# A minibinder against a RelE/ParE family toxin

The target is a type II toxin-antitoxin system RelE/ParE family toxin from Sphingobacteriaceae.

Target sequence: MEIIWTLTAKNTFKNNIKYLLKEWSKKEVDNFINEVYKKLETLSEYPLIGTLDEDLKCRKFVIVKQITLLYNFEGNNLYLLNFWNNYQKPLKKTTLESYSNSFLISSITS

Starting binder, 63 residues: EDLVFEISDDVIVIFYRFDDKITVKAIFISGNHPYTVTEVPAPSEDEALLFLEPFLERKKKED

Computed backbone of the complex, before any changes:
């Protein structure tokens, strides 16, 4: 299958690298990148392996314990939607507010 | 401090900072292509960025 990175997937991928580098270590960053590579190969062969989320209308596939990939597929295209941070708790209210603003800006700019 | 730069839609660069050295790791966000990680020790951020310029110019100029 052909893998299509949405803007949100690219942005959350980069944000999770920043998160892992800051809150964990460069070893976790390297592991995340390697697991993304391997897991995308798996999804290209078995796109139904991820758990269907009925509310989001997408599939979920854990990449590393900290990060879950939200994706969908149609025909021969695998769409990466979001690299969701499983550890993004409201411990930092500013993080939630930034995400909300980012959500608004993203709907305007494209 | 470690830095992450968005070079393009398809390229992200990480600068790992150790005391007096910077290691540059370039990650290509590419569909079916393998992720390419390049680690190059560089004495400064400016020199690390020079390593990446050919990738940025070649990719955009060909279109």
């Amino acid at each position: 299958m052909e893998i299509i990175w949405t803007l949100t997937a690219k942005n959350t991928f980069k944000n999770n690298i920043k998160y892992l580098l800051k809150e964990w270590s460069k070893k976790e960053v390297d592991n995340f990148i390697n697991e993304v590579y391997k897991k995308l190969e798996t999804l290209s062969e078995y796109p139904l392996i991820g758990t269907l989320d009925e509310d989001l209308k997408c599939r979920k596939f854990v990449i590393v314990k900290q990060i879950t990939l939200l994706y969908n597929f149609e025909g021969n295209n695998l769409y990466l939607l979001n690299f969701w941070n499983n550890y993004q708790k409201p411990l930092k209210k500013t993080t939630l507010e930034s995400y909300s603003n980012s959500f608004l800006i993203s709907s305007i700019t494209s | 401090e470690d830095l992450v730069f968005e070079i393009s839609d398809d390229v992200i660069v990480i600068f790992y900072r150790f005391d007096d050295k910077i290691t540059v790791k370039a990650i290509f966000i590419s569909g079916n292509h393998p992720y390419t990680v390049t680690e190059v020790p560089a004495p400064s951020e400016d020199e690390a960025l020079l390593f990446l310029e050919p990738f940025l110019e070649r990719k955009k100029k060909e279109d």

The site spans the target's N-terminal strand, including I3 and W5, and the helices that follow. These present nonpolar side chains such as F13, I17, I33 and V36 among charged ones such as K10, K14, K18, D30 and E41.

All structures are computed, and so is every judgment that a change strengthens, weakens or preserves binding. Each variant is made from, and compared with, the best design so far, called the reference. Edits always refer to the binder. The first reference is the starting design, which has no reliable modelled placement on the target.

## Strands 3 and 4 and the loops

K25R, on strand 3, ranks about the same as the starting design. Arginine preserves the positive charge, and neither version settles into a defined binding mode, so there are no contacts to compare. The edit is not kept.

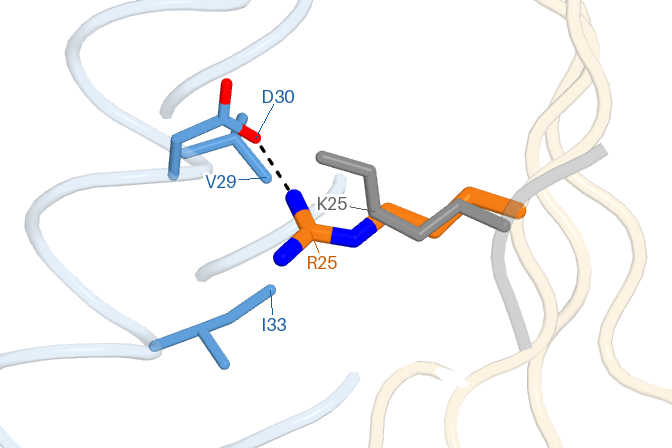
K25R near target V29, D30 and I33, with the old side chain in gray, the new one in orange and target residues in blue. Each close-up shows one of several predicted models, with close polar atoms joined by dashes; some don't hold up in repeat predictions, and the text doesn't count them.

With F18G, G31P and Y35L together, the variant is predicted to bind far more tightly and becomes the reference. A defined interface now appears. On strand 4, L35 packs against target W5, F13 and V36, a nonpolar patch that may suit leucine better than the larger, hydroxyl-bearing tyrosine. In the loops, P31 grazes target E2 and I3, while G18 makes no lasting contact. Both could act through backbone shape, and the gain cannot be assigned to any one edit.

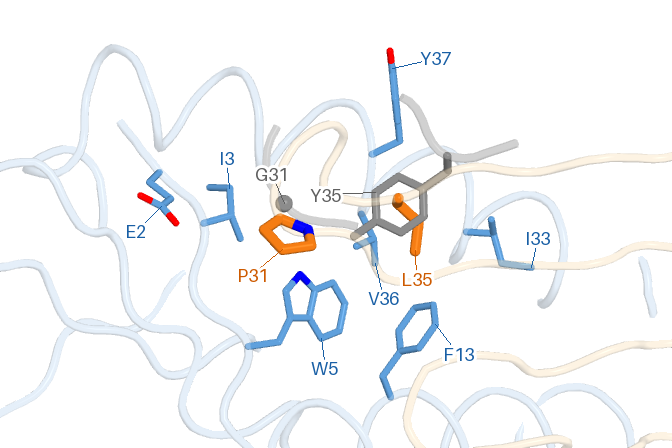
Y35L and G31P with target residues including E2, I3, W5, F13 and V36.

## The sheet face and its adjoining loop

The combination of E6Q, Y16D and I29M ranks far worse, and no reliable binding mode remains. In the reference, E6 on strand 1 forms salt bridges with target K14 and K18. Y16 on strand 2 lies against target K26 and D30, hydrogen bonding to the latter, and I29 on strand 3 packs against target W5, K10 and F13. The edits remove a complementary charge, place an acid near another acid and make a nonpolar contact more flexible. Any of these could contribute.

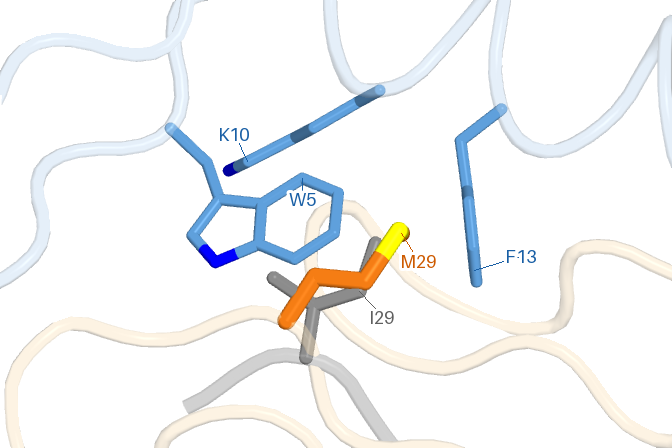
I29M with target W5, K10 and F13.

Pairing V4F with I12L gives a variant predicted to bind far more weakly. V4 on strand 1 rests on target K18, and I12 on strand 2 on target K14 and I17, but the variant has no dependable placement. Both edits replace β-branched residues, which favor strands, so altered shape or sheet stability may be responsible.

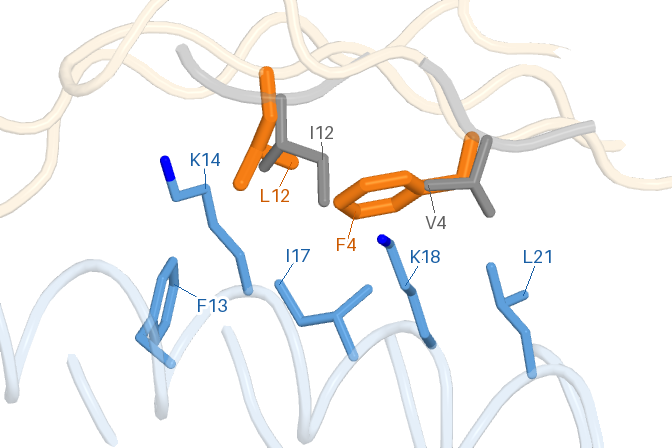
V4F and I12L with target F13, K14, I17, K18 and L21.

I29D with P31E also ranks far worse, leaving the interface undefined. Aspartate puts a charge where isoleucine covered the target's aromatic W5 and F13, which is likely to be costly. Glutamate at the same time removes the loop constraint of P31, whose contact with the target was slight.

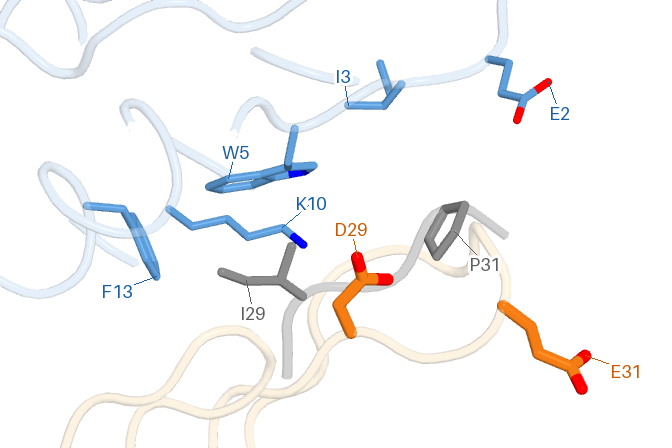
I29D and P31E, laid onto the reference pose, with target E2, I3, W5, K10 and F13.

P31L alone is predicted to bind more weakly. Proline brushes target E2 and I3, whereas leucine brushes target I3, I4, W5 and K10. Neither packs firmly, which suggests that proline is useful for shaping the loop before strand 4.

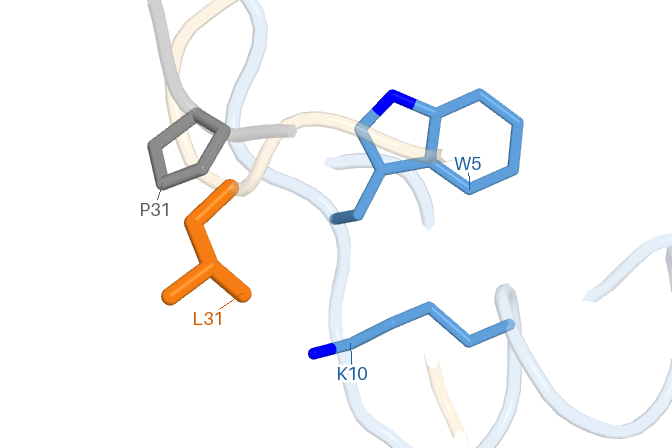
P31L, with the reference binder laid onto the new pose, beside target W5 and K10.

A variant carrying I14E and L35F ranks far worse and cannot be placed with confidence. I14 on strand 2 packs against target I17, a poor partner for a carboxylate. Phenylalanine remains nonpolar but may be too bulky for the space that L35 fills among target W5, F13 and V36. The two effects are not separated.

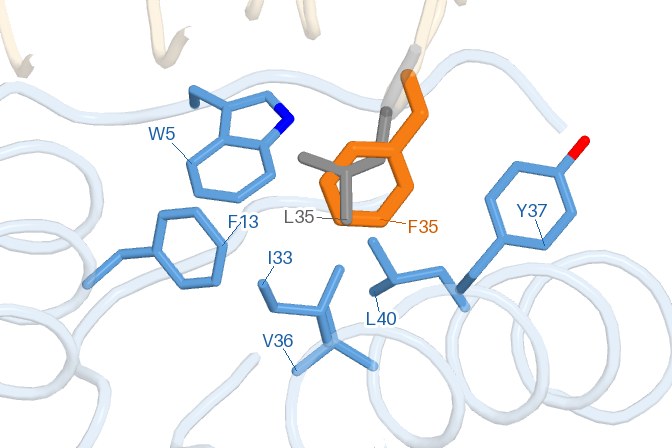
L35F with target residues including W5, F13, V36 and Y37.

The charge reversal E6R is predicted to weaken binding greatly, and the binding mode is lost. Glutamate pairs with target K14 and K18, so arginine would bring a positive charge up to these lysines. This single edit supports a need for charge complementarity on strand 1.

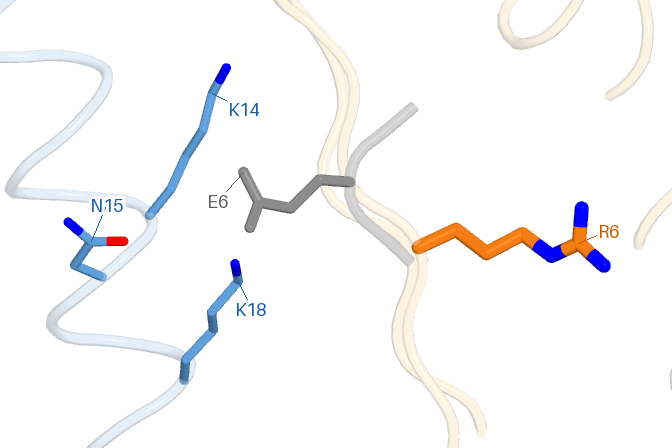
E6R with target K14, N15 and K18.

I27L, on strand 3, ranks far worse. Isoleucine packs against target F13 and I33, while the leucine variant finds no reliable position. The two residues are isomers, so the result points to branching, through either local fit or strand preference, as mattering beyond hydrophobicity.

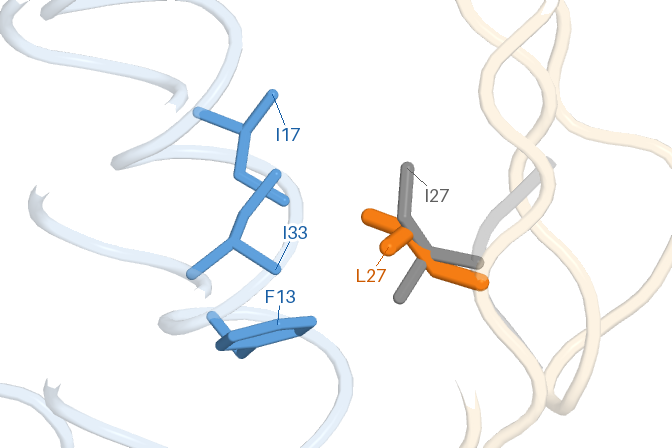
I27L with target F13, I17 and I33.

## Strand 4 and the periphery

H33G, at the start of strand 4, leaves predicted binding essentially unchanged and is not carried forward. In this reference histidine has no persistent target contact, and glycine only skims target I3 and W5. Little appears to be lost or gained by removing the side chain.

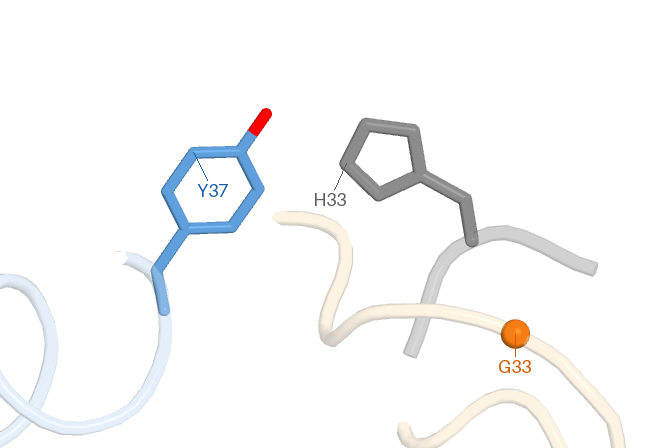
H33G with target Y37.

L3K and P34R together rank better, and this variant becomes the reference. Position 3 on strand 1 has no stable target contact with either residue. On strand 4, P34 packed against target I3, while R34 holds no steady contact. The gains appear next door, where binder H33 now packs against target I3 and I4 and forms a backbone hydrogen bond to target W5, although binder I29 loses contact with target F13. Replacing proline restores a backbone NH and may let strand 4 lie better along the target's strand, but L3K could also contribute.

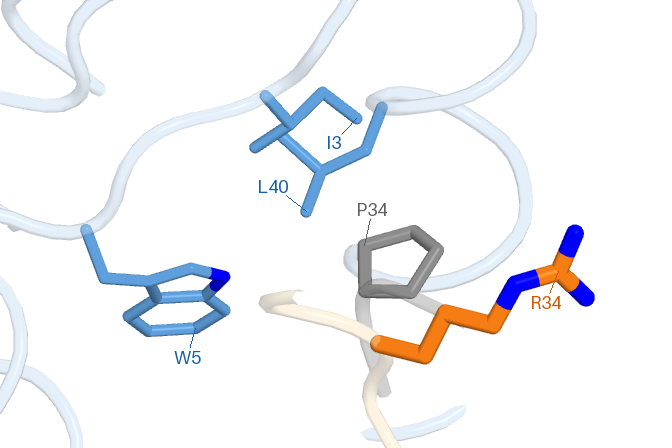
P34R with target I3, W5 and L40.

D46E, in the binder's helix, ranks about level with the reference and is not kept. Neither acid engages the target steadily, and the charge is conserved. Binder Y16 loses a contact with target L21, at no evident cost.

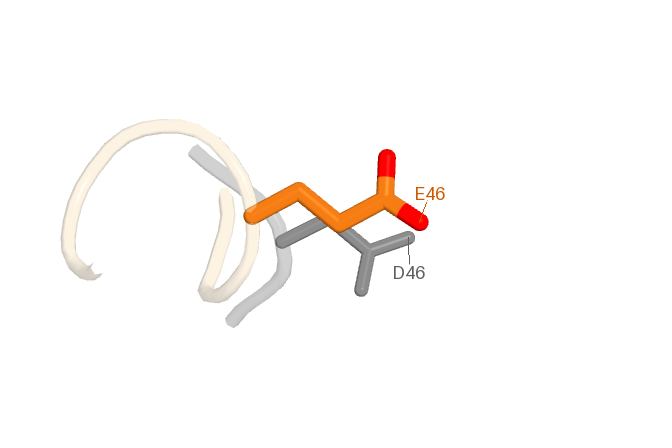
D46E, with no target residue close enough to be drawn.

## Contacts with the target's helices and N-terminal strand

Combining D2Y with E6S yields a variant predicted to bind far more weakly, with no well-defined interface. D2, near the binder's N terminus, lies against target L21. E6 packs along target K14 and K18 and, in this reference, forms a salt bridge with K18. Serine is short and uncharged, so the result agrees with the other replacements of E6, though tyrosine may share responsibility.

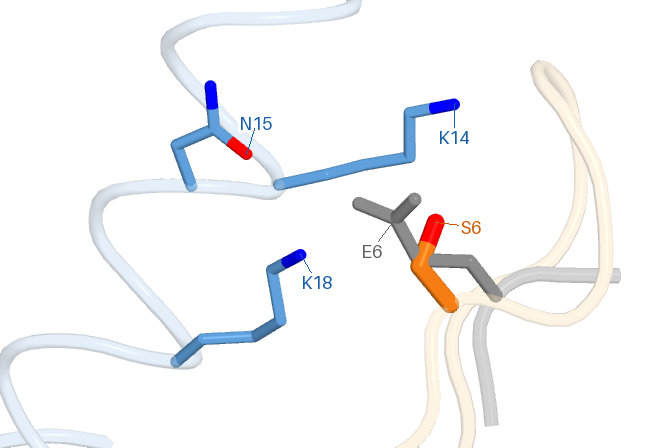
E6S, laid onto the reference pose, with target K14, N15 and K18.

I29L ranks far worse. Leucine retains isoleucine's contacts with target W5 and K10 and even adds target F13. Elsewhere, binder E6 stops packing on target K18, binder D9 leaves target L7, and binder H33 loses a hydrogen bond to the backbone of target W5. These scattered losses suggest that the different branching shifts how the sheet sits.

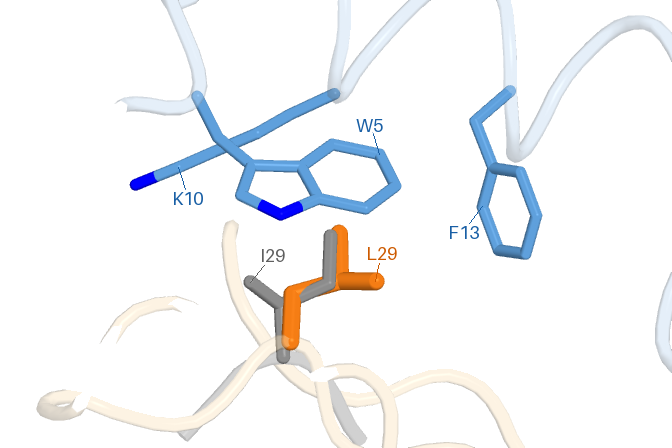
I29L with target W5, K10 and F13.

For D9W with I29K, predicted binding is far weaker and the placement becomes uncertain. D9, in a loop, touches target L7 and makes a backbone hydrogen bond to target K14, and a bulky tryptophan could disturb that turn. Lysine at 29 brings a positive charge next to target W5 and K10. Either edit may be harmful, though every replacement of I29 so far has accompanied a large loss.

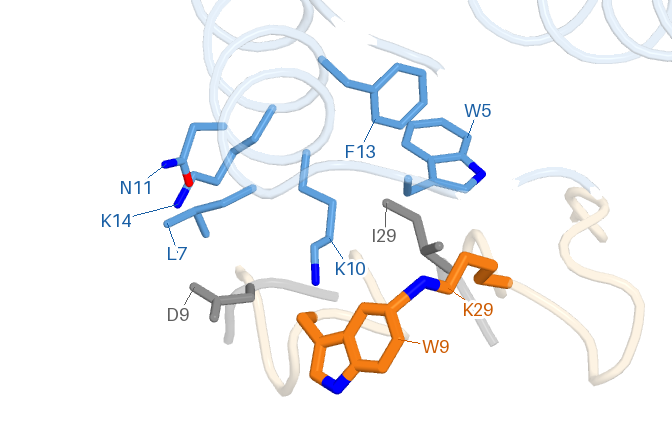
D9W and I29K with target residues including W5, L7, K10, F13 and K14.

K25I ranks far worse. Lysine forms a salt bridge with target D30, whereas isoleucine makes no lasting contact. Binder H33 also loses its packing on target W5 and a hydrogen bond to that residue's backbone. Binder E39 no longer sits close to the like charge of target D30, but any relief is apparently outweighed.

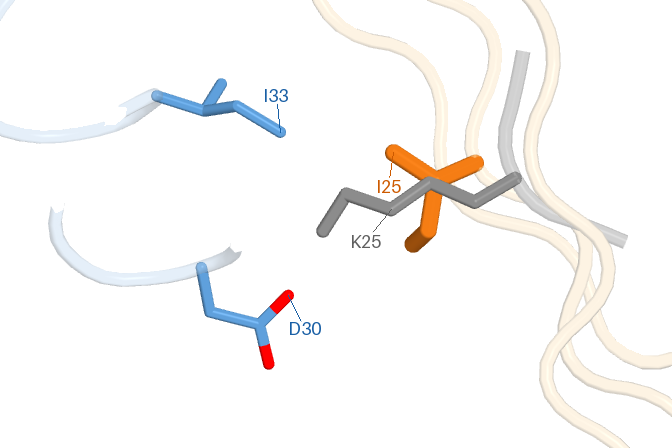
K25I with target D30 and I33.

H33G, now in the background containing K3 and R34, is predicted to bind more tightly and is adopted as the reference. Glycine gives up histidine's packing on target I3, I4 and W5 but keeps a backbone hydrogen bond to W5. Binder R34 gains packing on target I3 and a salt bridge with target E41, while binder D9 loses target L7. Removing the ring may let the neighboring arginine settle, which would explain why the same edit was neutral beside proline.

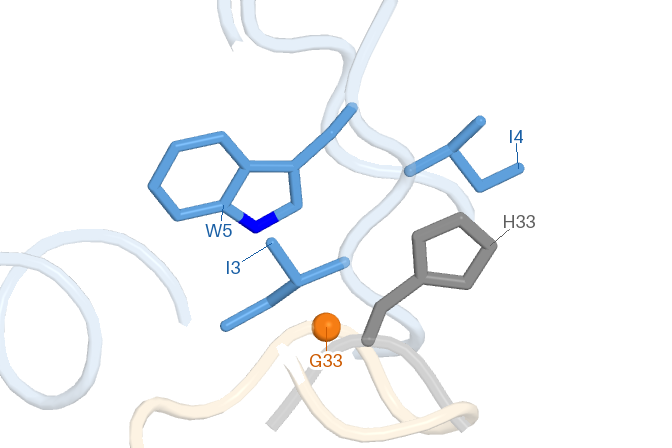
H33G with target I3, I4 and W5.

K25R ranks worse against this reference. Arginine preserves the salt bridge with target D30 but lacks the packing that lysine now makes on target I33, and binder E39 is again no longer close to target D30. Charge alone thus seems insufficient. The edit's earlier neutrality came in a design with no defined interface to disturb.

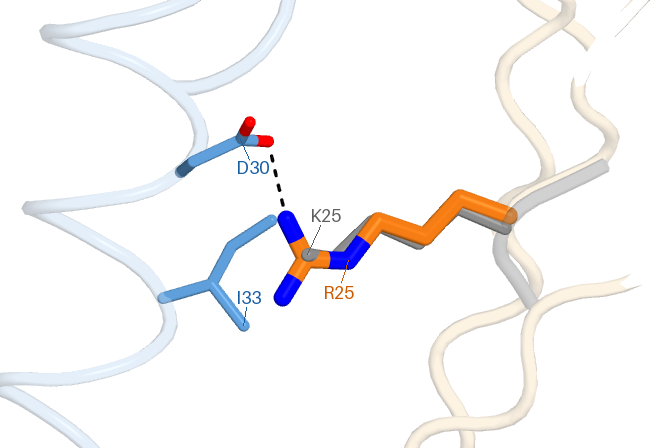
K25R with target D30 and I33.

V4F with R58E is predicted to bind more weakly. Phenylalanine extends valine's contact with target K18 to target I17, while position 58, in a loop, has no steady contact before or after. Binder D9 gains a salt bridge with target K14, and binder I12 gains target F13 but loses target I17. Binder E6 loses both its packing and its salt bridge with target K18. The ring may crowd this region, although an effect of R58E cannot be excluded.

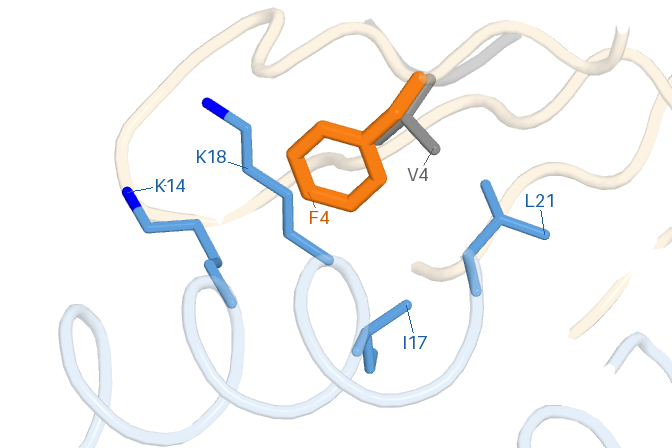
V4F with target K14, I17, K18 and L21.

## The whole interface

The best design carries L3K, F18G, G31P, H33G, P34R and Y35L. It ranks far better than the start and has a confidently modelled interface.

Final binder: EDKVFEISDDVIVIFYRGDDKITVKAIFISPNGRLTVTEVPAPSEDEALLFLEPFLERKKKED

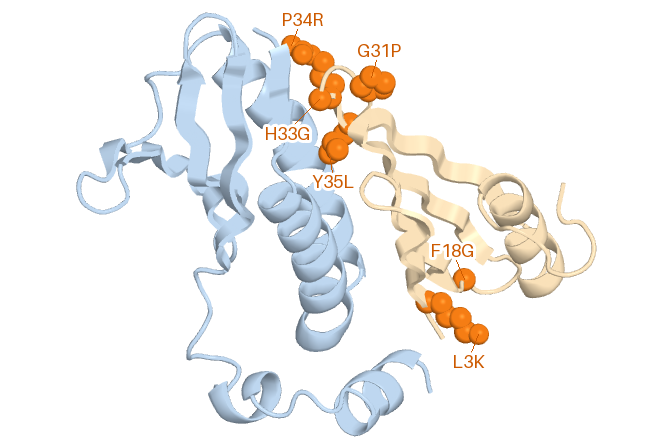
The final complex, with the target in pale blue, the binder in pale orange and side chains that differ from the start as orange spheres.

The predictions favor a sheet with a closely fitted nonpolar center. Binder I27 and I29 cover target F13, I33, W5 and K10, and even leucine substitutes poorly for either. L35 fills the patch formed by target W5, F13, V36 and Y37. V4, I12, I14 and Y16 extend the contact along the target's helices, though these positions, like 35, were changed only in combination.

Around this center, the predictions favor glutamate at binder position 6 for target K14 and K18, and lysine at 25 for target D30 and I33. At the edge, they favor proline at 31 and glycine at 33, whose backbone bonds to target W5, followed by arginine at 34 reaching target E41. The changes to avoid are charges in the nonpolar center, altered branching at 27 or 29, loss of the charge at 6 or 25 and, less certainly, aromatic bulk at 4 or 35.